# Changing a nanobody against the BACK domain of Kelch-like protein 13

An arginine stands out on one helix of the target, the BACK domain of human Kelch-like protein 13. In the starting complex, it hydrogen-bonds to the backbone of a nanobody's acidic CDR3 loop, while the other loops rest on a neighboring hydrophobic surface. All structures and binding outcomes described here come from computation, and none has been measured.

Target sequence: CVEVGRIANTYNLTEVDKYVNSFVLKNFPALLSTGEFLKLPFERLAFVLSSNSLKHCTELELFKATCRWLRLEEPRMDFAAKLMKNIRFPLMTPQELINYVQ

Starting nanobody: EVQLVESGGGLVQPGGSLRLSCAASGFNLLLTLFSWVRQAPGKGLEWIGTIFFPSITHYNPSLKSLVTISRDNSKNTLYLQMNSLRAEDTATYYCAALGLGDDPDDDELGSYWGQGTTVTVSS

Backbone model:
């Protein structure tokens, strides 16, 4: 019973981890809009950025979000190269540059 | 605080090559997209390409074979190498940046532009 329970607990933790990753990926646009994504650890954010399944998020929005996440705490900057490699940068147009004038 | 200054423009003959420089100060290089953009006389702005840390580049497909964008992080300087120049490459060339500003409470991306450097391709 103990070894069966330990095996089941191991499988349960694996399934919970898969569920969390799927939940974060599915709900990422909402996490962006509320700012809750700033609470994600590096591994979850890197998983989402590497996914080809994101909907309703432009690469520019992902770049902005990644910058916000990295800027939040100094130690996070160590992950900058690893995170930014996952962003499929959009072609930046003059109109996009002009439209971001504040 | 932030500043972009282009240099290296001038007169060049058709078929020639030219390297433009952009001195970028006050930017967090890890959090900033840098782009080269040009404007021919009487024409609109044309995007050339964008570079991001460490050396991720994207180019306008129509210009990709003629240009190379690079950076020297030790000098905070961006470069645009142009080859096989033609009269239609005559333009003012701008360096532009997109990134978060210095204010940690401002989460909006800002755009910043240099003054431009003029390239004339003429025999």
């Amino acid at each position: 019973c103990v070894e069966v329970g330990r095996i089941a607990n191991t499988y349960n933790l694996t399934e919970v981890d898969k569920y969390v990753n799927s939940f974060v990926l599915k709900n990422f646009p909402a996490l962006l809009s509320t700012g809750e994504f700033l609470k994600l650890p590096f591994e979850r954010l890197a998983f989402v950025l590497s996914s080809n399944s994101l909907k309703h998020c432009t690469e520019l929005e992902l770049f902005k979000a990644t910058c916000r996440w990295l800027r939040l705490e100094e130690p996070r900057m160590d992950f900058a190269a690893k995170l930014m490699k996952n962003i499929r940068f959009p072609l930046m147009t003059p109109q996009e540059l002009i439209n971001y004038v504040q | 605080e932030v500043q972009l200054v282009e240099s290296g423009g001038g007169l060049v003959q058709p078929g020639g090559s030219l390297r433009l420089s952009c001195a970028a100060s006050g930017f967090n290089l890890l959090l900033t997209l840098f782009s080269w953009v040009r404007q021919a006389p009487g024409k609109g702005l044309e995007w050339i390409g964008t570079i991001f840390f460490p050396s991720i580049t994207h180019y306008n497909p129509s210009l990709k074979s003629l240009v190379t964008i690079s950076r020297d992080n030790s000098k905070n300087t961006l470069y645009l190498q142009m080859n096989s120049l033609r009269a239609e490459d005559t333009a003012t060339y701008y360096c532009a940046a997109l990134g978060l500003g210095d204010d940690p409470d401002d989460d909006e991306l800002g755009s910043y532009w240099g003054q431009g450097t003029t390239v004339t391709v003429s025999s």

Residues are numbered sequentially along each chain, without an antibody numbering scheme. Each round changes the binder, beginning from the best design so far, called the current lead.

## Round 1: P54S

P54S, in CDR2, is predicted to stabilize the complex and is carried forward. Neither proline nor serine holds a steady contact here, but the surroundings rearrange. Binder V37, T50 and F53 gain target I98, L97 and M84, respectively, while binder F52 leaves target F63 and M84. Removing proline's backbone constraint may let the loop settle differently.

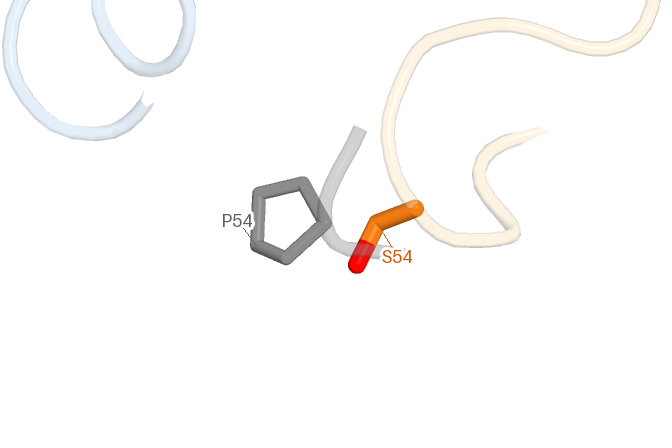
P54S, with the old side chain gray and the new one orange; target residues, blue in close-ups, are too distant to appear here. These views use one predicted model apiece and draw its polar contacts as dashes; a bond that most other predictions lack is treated as absent in the text.

## Round 2: L33I and H58N

Pairing L33I in CDR1 with H58N in CDR2 leaves the prediction about level, so the current lead stays. Isoleucine keeps target F63 and M92 and trades F89 for L97. Asparagine only grazes target P90, against which histidine rested. The changes could be individually neutral or could offset each other.

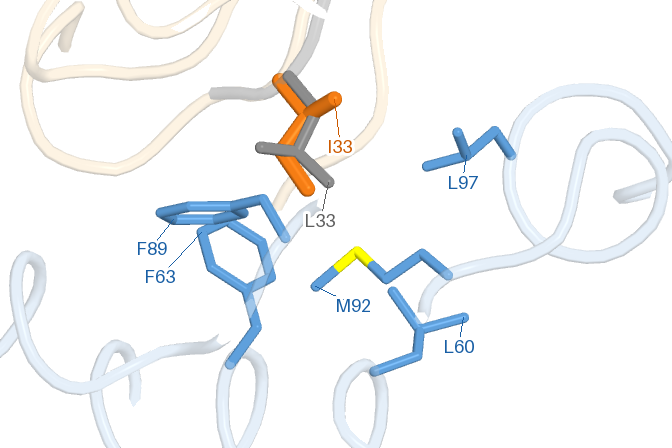
L33I among target L60, F63, F89, M92 and L97.

## Round 3: L33I and F53P

The calculation favors L33I combined with F53P in CDR2, and both enter the current lead. Binder I33 adds target L97 while retaining F63, F89 and M92. Where binder F53 lay against target A81 and M84, proline meets F63, M84 and F89. Its compact ring plausibly suits these aromatic side chains, although F53P is not tested alone and the gain belongs to the pair.

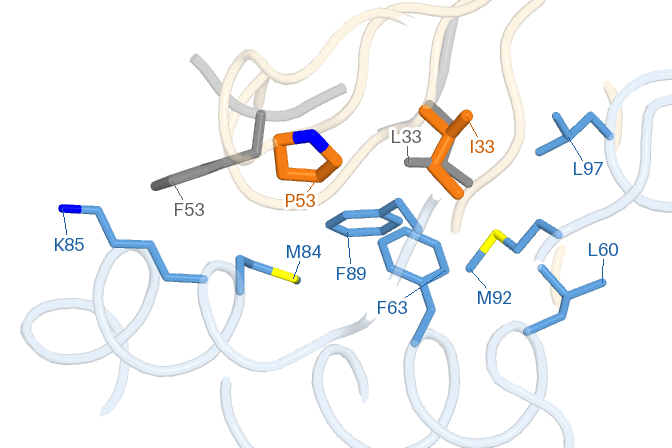
L33I and F53P beside target F63, M84, F89, M92 and L97.

## Round 4: L31V and D107Y

L31V in CDR1 and D107Y in CDR3 are predicted to destabilize the complex greatly and are dropped. Binder L31 reached target C67, L70 and M77, whereas the shorter valine meets only M84 in a shifted pose. Tyrosine lies against target R71 and M77 but cannot replace aspartate's salt bridges to R68 and R71. Lost packing, lost charge pairing or both could be responsible.

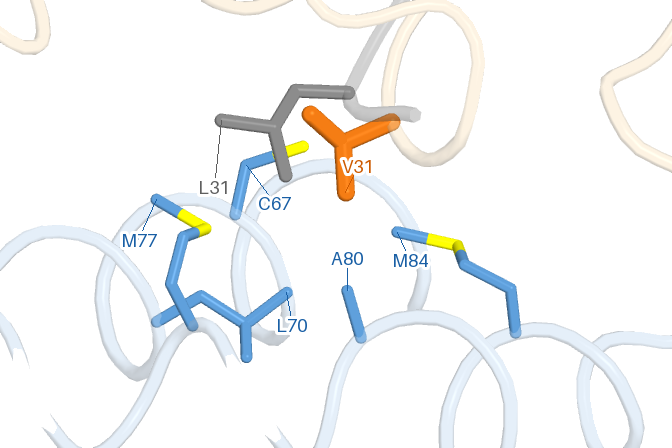
L31V with target C67, L70, M77 and M84.

## Round 5: L30W and I33Y

The CDR1 changes L30W and I33Y are strongly disfavored by the calculation, and neither is kept. Tryptophan preserves leucine's contacts with target M77 and A80 and adds A81. Tyrosine retains only target F63, giving up F89, M92 and L97. A large ring with a polar tip may fit poorly in this hydrophobic patch, though tryptophan's bulk could also contribute.

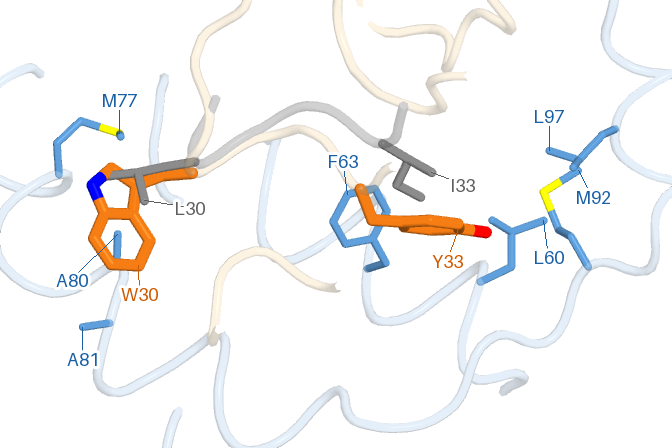
L30W and I33Y near target F63, M77, A80, M92 and L97.

## Round 6: S54T and H58N

Together, S54T and H58N in CDR2 are predicted to stabilize the complex, giving a new current lead. Threonine keeps serine's contact with target F89 and also reaches M84, as an added methyl group might allow. Asparagine again loosens the contact with target P90. Better packing at position 54 is a reasonable explanation, but neither change is isolated.

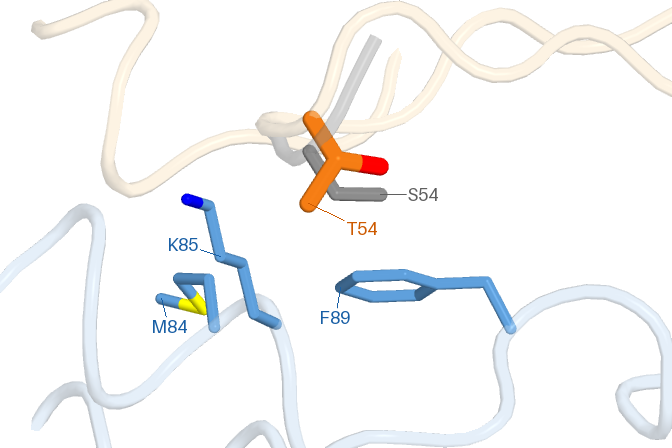
S54T beside target M84, K85 and F89.

## Round 7: T50W and F52Y

The calculation disfavors T50W with F52Y, so CDR2 stays as it was. Tryptophan keeps threonine's contact with target L97 and adds V101, while tyrosine holds target F89 but loses L97. Binder I33, V37 and W47 also lose target L97, I98 and P94, respectively. The extra bulk may displace established packing, outweighing the new contacts.

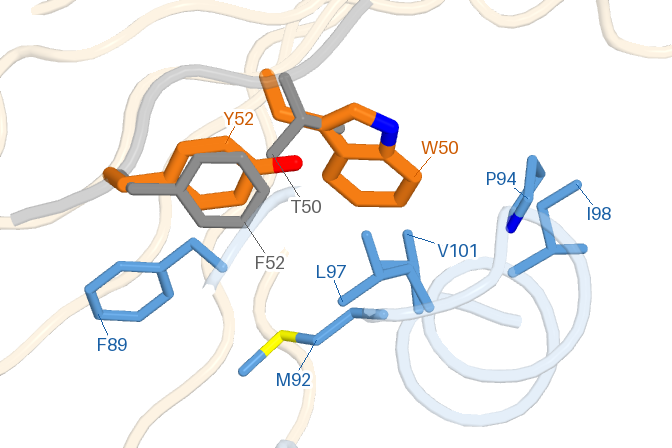
T50W and F52Y with target F89, P94, L97, I98 and V101.

## Round 8: L30V and E108S

Predicted stability is essentially unchanged by L30V in CDR1 with E108S in CDR3, and the pair is set aside. Valine keeps target A80 but no longer reaches M77. Serine stays against target Q102 while giving up the salt bridge to K64. Those contacts may be dispensable, or a salt bridge gained between binder D107 and target R71 may compensate.

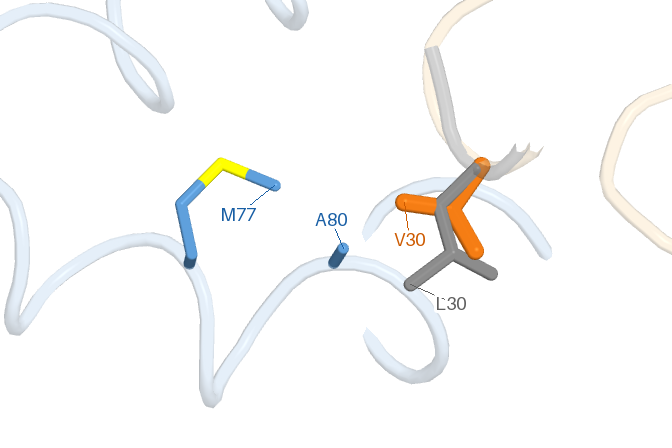
L30V next to target M77 and A80.

## Round 9: T32Q

T32Q, in CDR1, is predicted to destabilize the complex and is discarded. Both side chains merely brush target F63, so local contacts do not explain the result. The effect may be indirect: binder L98 and L109 both lose target Y100, and L98 also loses target L60, despite new polar contacts elsewhere in CDR3.

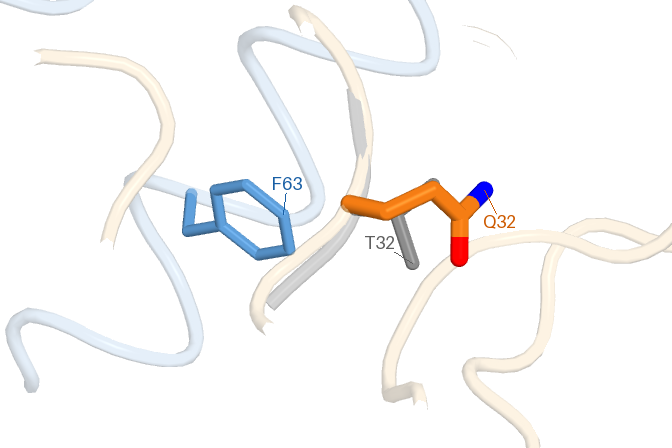
T32Q near target F63.

## Round 10: I56R and E108D

The calculation is indifferent to I56R in CDR2 with E108D in CDR3, and the current lead stands. Arginine reaches target P90, where isoleucine had no lasting partner. Aspartate, though shorter than glutamate, preserves the salt bridge to target K64 and the contact with Q102. An added contact need not improve a prediction.

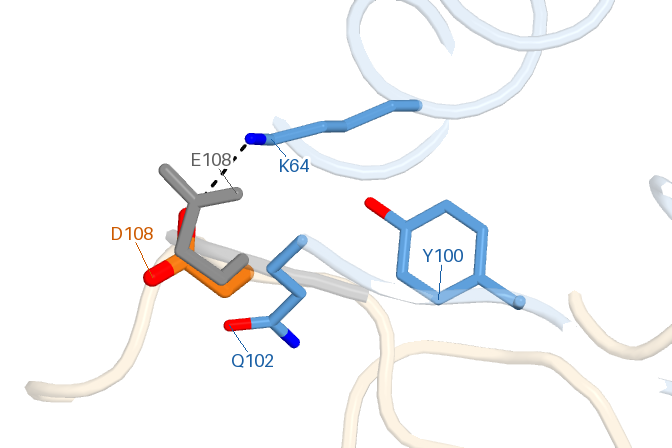
E108D with target K64, Y100 and Q102.

## Round 11: D103Y and D107S

D103Y and D107S, both in CDR3, are together neither favored nor disfavored and are not adopted. Position 103 keeps its hydrogen bond to target R71, a backbone interaction that need not depend on the side chain. Serine 107 loses the salt bridge to target R68 but still rests against it, and gains a backbone hydrogen bond to K64. Lost charge alone therefore seems an unlikely explanation for round 4.

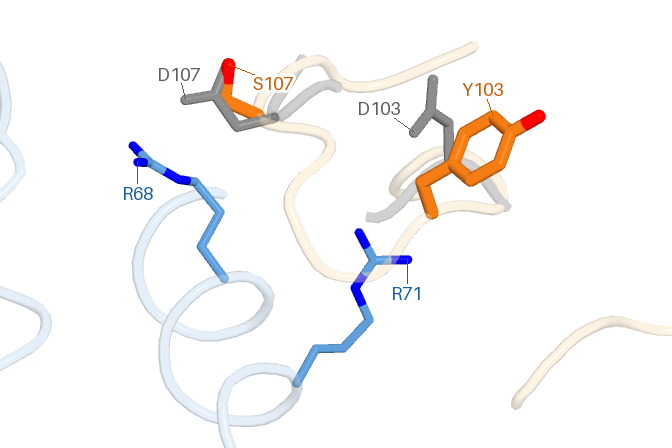
D103Y and D107S beside target R68 and R71.

## Round 12: P53D and L98D

A large destabilization is predicted for P53D in CDR2 with L98D in CDR3, and both are rejected. In the current lead, P53 meets target F63, M84 and F89, while binder L98 meets target L60, L97 and Y100. The variant cannot be placed reliably, so its contacts are unknown. Burying carboxylates against such nonpolar surfaces would probably be costly, since they must shed water without finding a charged partner.

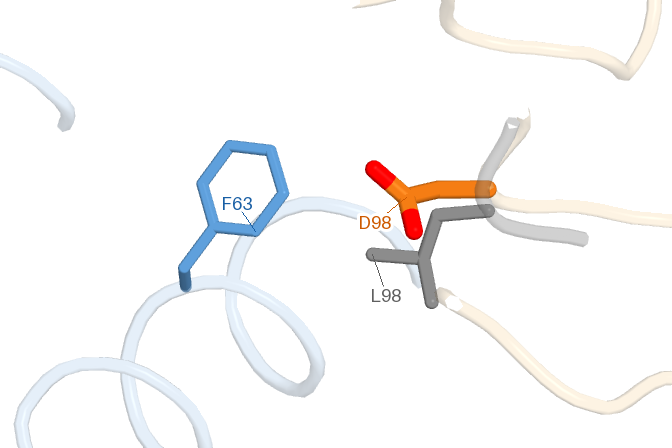
L98D near target F63, with the old binder superimposed on the new pose.

## Round 13: L109M

L109M, in CDR3, is probably disfavored by the calculation, so leucine stays. Methionine touches the same target residues, L60, F63, K64 and Y100, and adds a backbone hydrogen bond to Y100. However, binder framework residues V37 and W113 both lose target I98, which may account for the apparent cost.

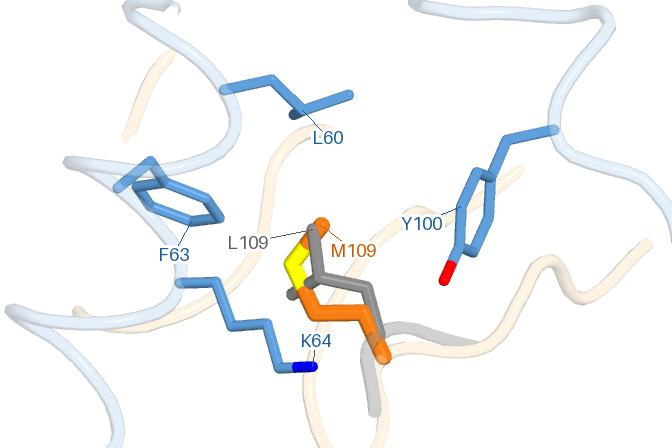
L109M among target L60, F63, K64 and Y100.

## Round 14: N28I and L31I

With N28I and L31I in CDR1, predicted stability stays about the same, and the current lead is retained. Isoleucine 28 settles against target M77, which asparagine only skimmed. Isoleucine 31 keeps target C67 and M77 while exchanging L70 for M84. This surface appears to accept a differently branched side chain of leucine's size, at least in this pairing.

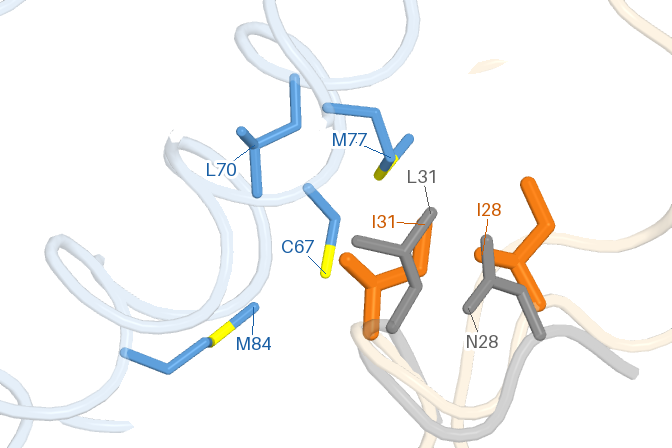
N28I and L31I with target C67, L70, M77 and M84.

## Round 15: D106S

D106S, in CDR3, makes no appreciable difference to the calculation and is not carried forward. Serine maintains the backbone hydrogen bond to target R71, and binder D107 gains a salt bridge to the same arginine. The carboxylate at position 106 thus appears unnecessary.

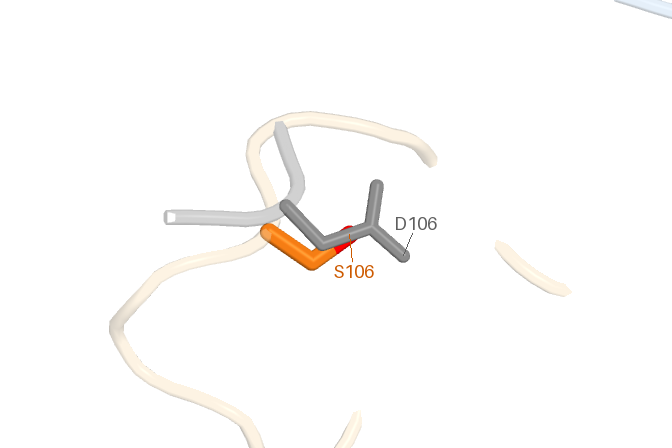
D106S, with no target residue near enough to be drawn.

## The resulting design

The best design overall is the one from round 6, which the calculation strongly favors over the start and models with a confident interface. It carries L33I, F53P, P54T (by way of serine) and H58N.

Final nanobody: EVQLVESGGGLVQPGGSLRLSCAASGFNLLLTIFSWVRQAPGKGLEWIGTIFPTSITNYNPSLKSLVTISRDNSKNTLYLQMNSLRAEDTATYYCAALGLGDDPDDDELGSYWGQGTTVTVSS

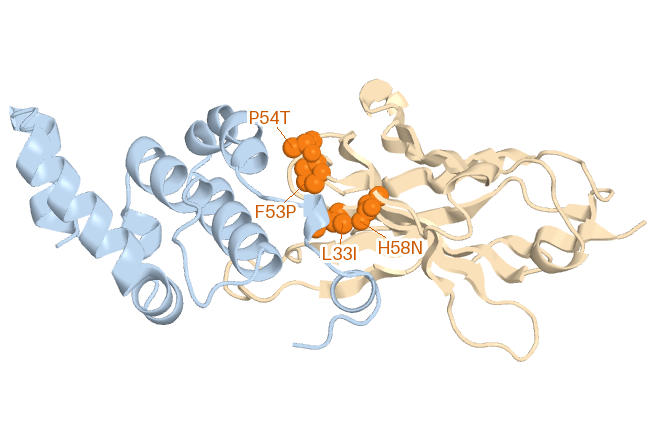
The whole final complex, with the target pale blue, the binder pale orange and side chains that differ from the start as orange spheres.

## What this target wants from a binder

The predictions favor compact side chains against the hydrophobic surface formed by target F63, M84, F89, M92 and L97. Binder I33, T50, P53 and T54 cover it alongside the aromatic F52. Aliphatic side chains extend the interface, with binder L31 on target C67, L70 and M77, and binder L98 and L109 on target L60 and Y100. The nonpolar framework residues V37, W47 and W113 gather around target I98.

Along the basic stretch of target K64, R68 and R71, the favored design combines packing by binder L100 with backbone hydrogen bonds and salt bridges. The acidic side chains appear replaceable, since serine is tolerated at binder position 106, 107 or 108 in separate variants.

The combinations to avoid, according to the predictions, are aspartates at binder positions 53 and 98, larger aromatics at 30 and 33 or at 50 and 52, and valine at 31 with tyrosine at 107. Glutamine at 32 is also disfavored, as probably is methionine at 109, and both coincide with lost hydrophobic packing away from the changed position.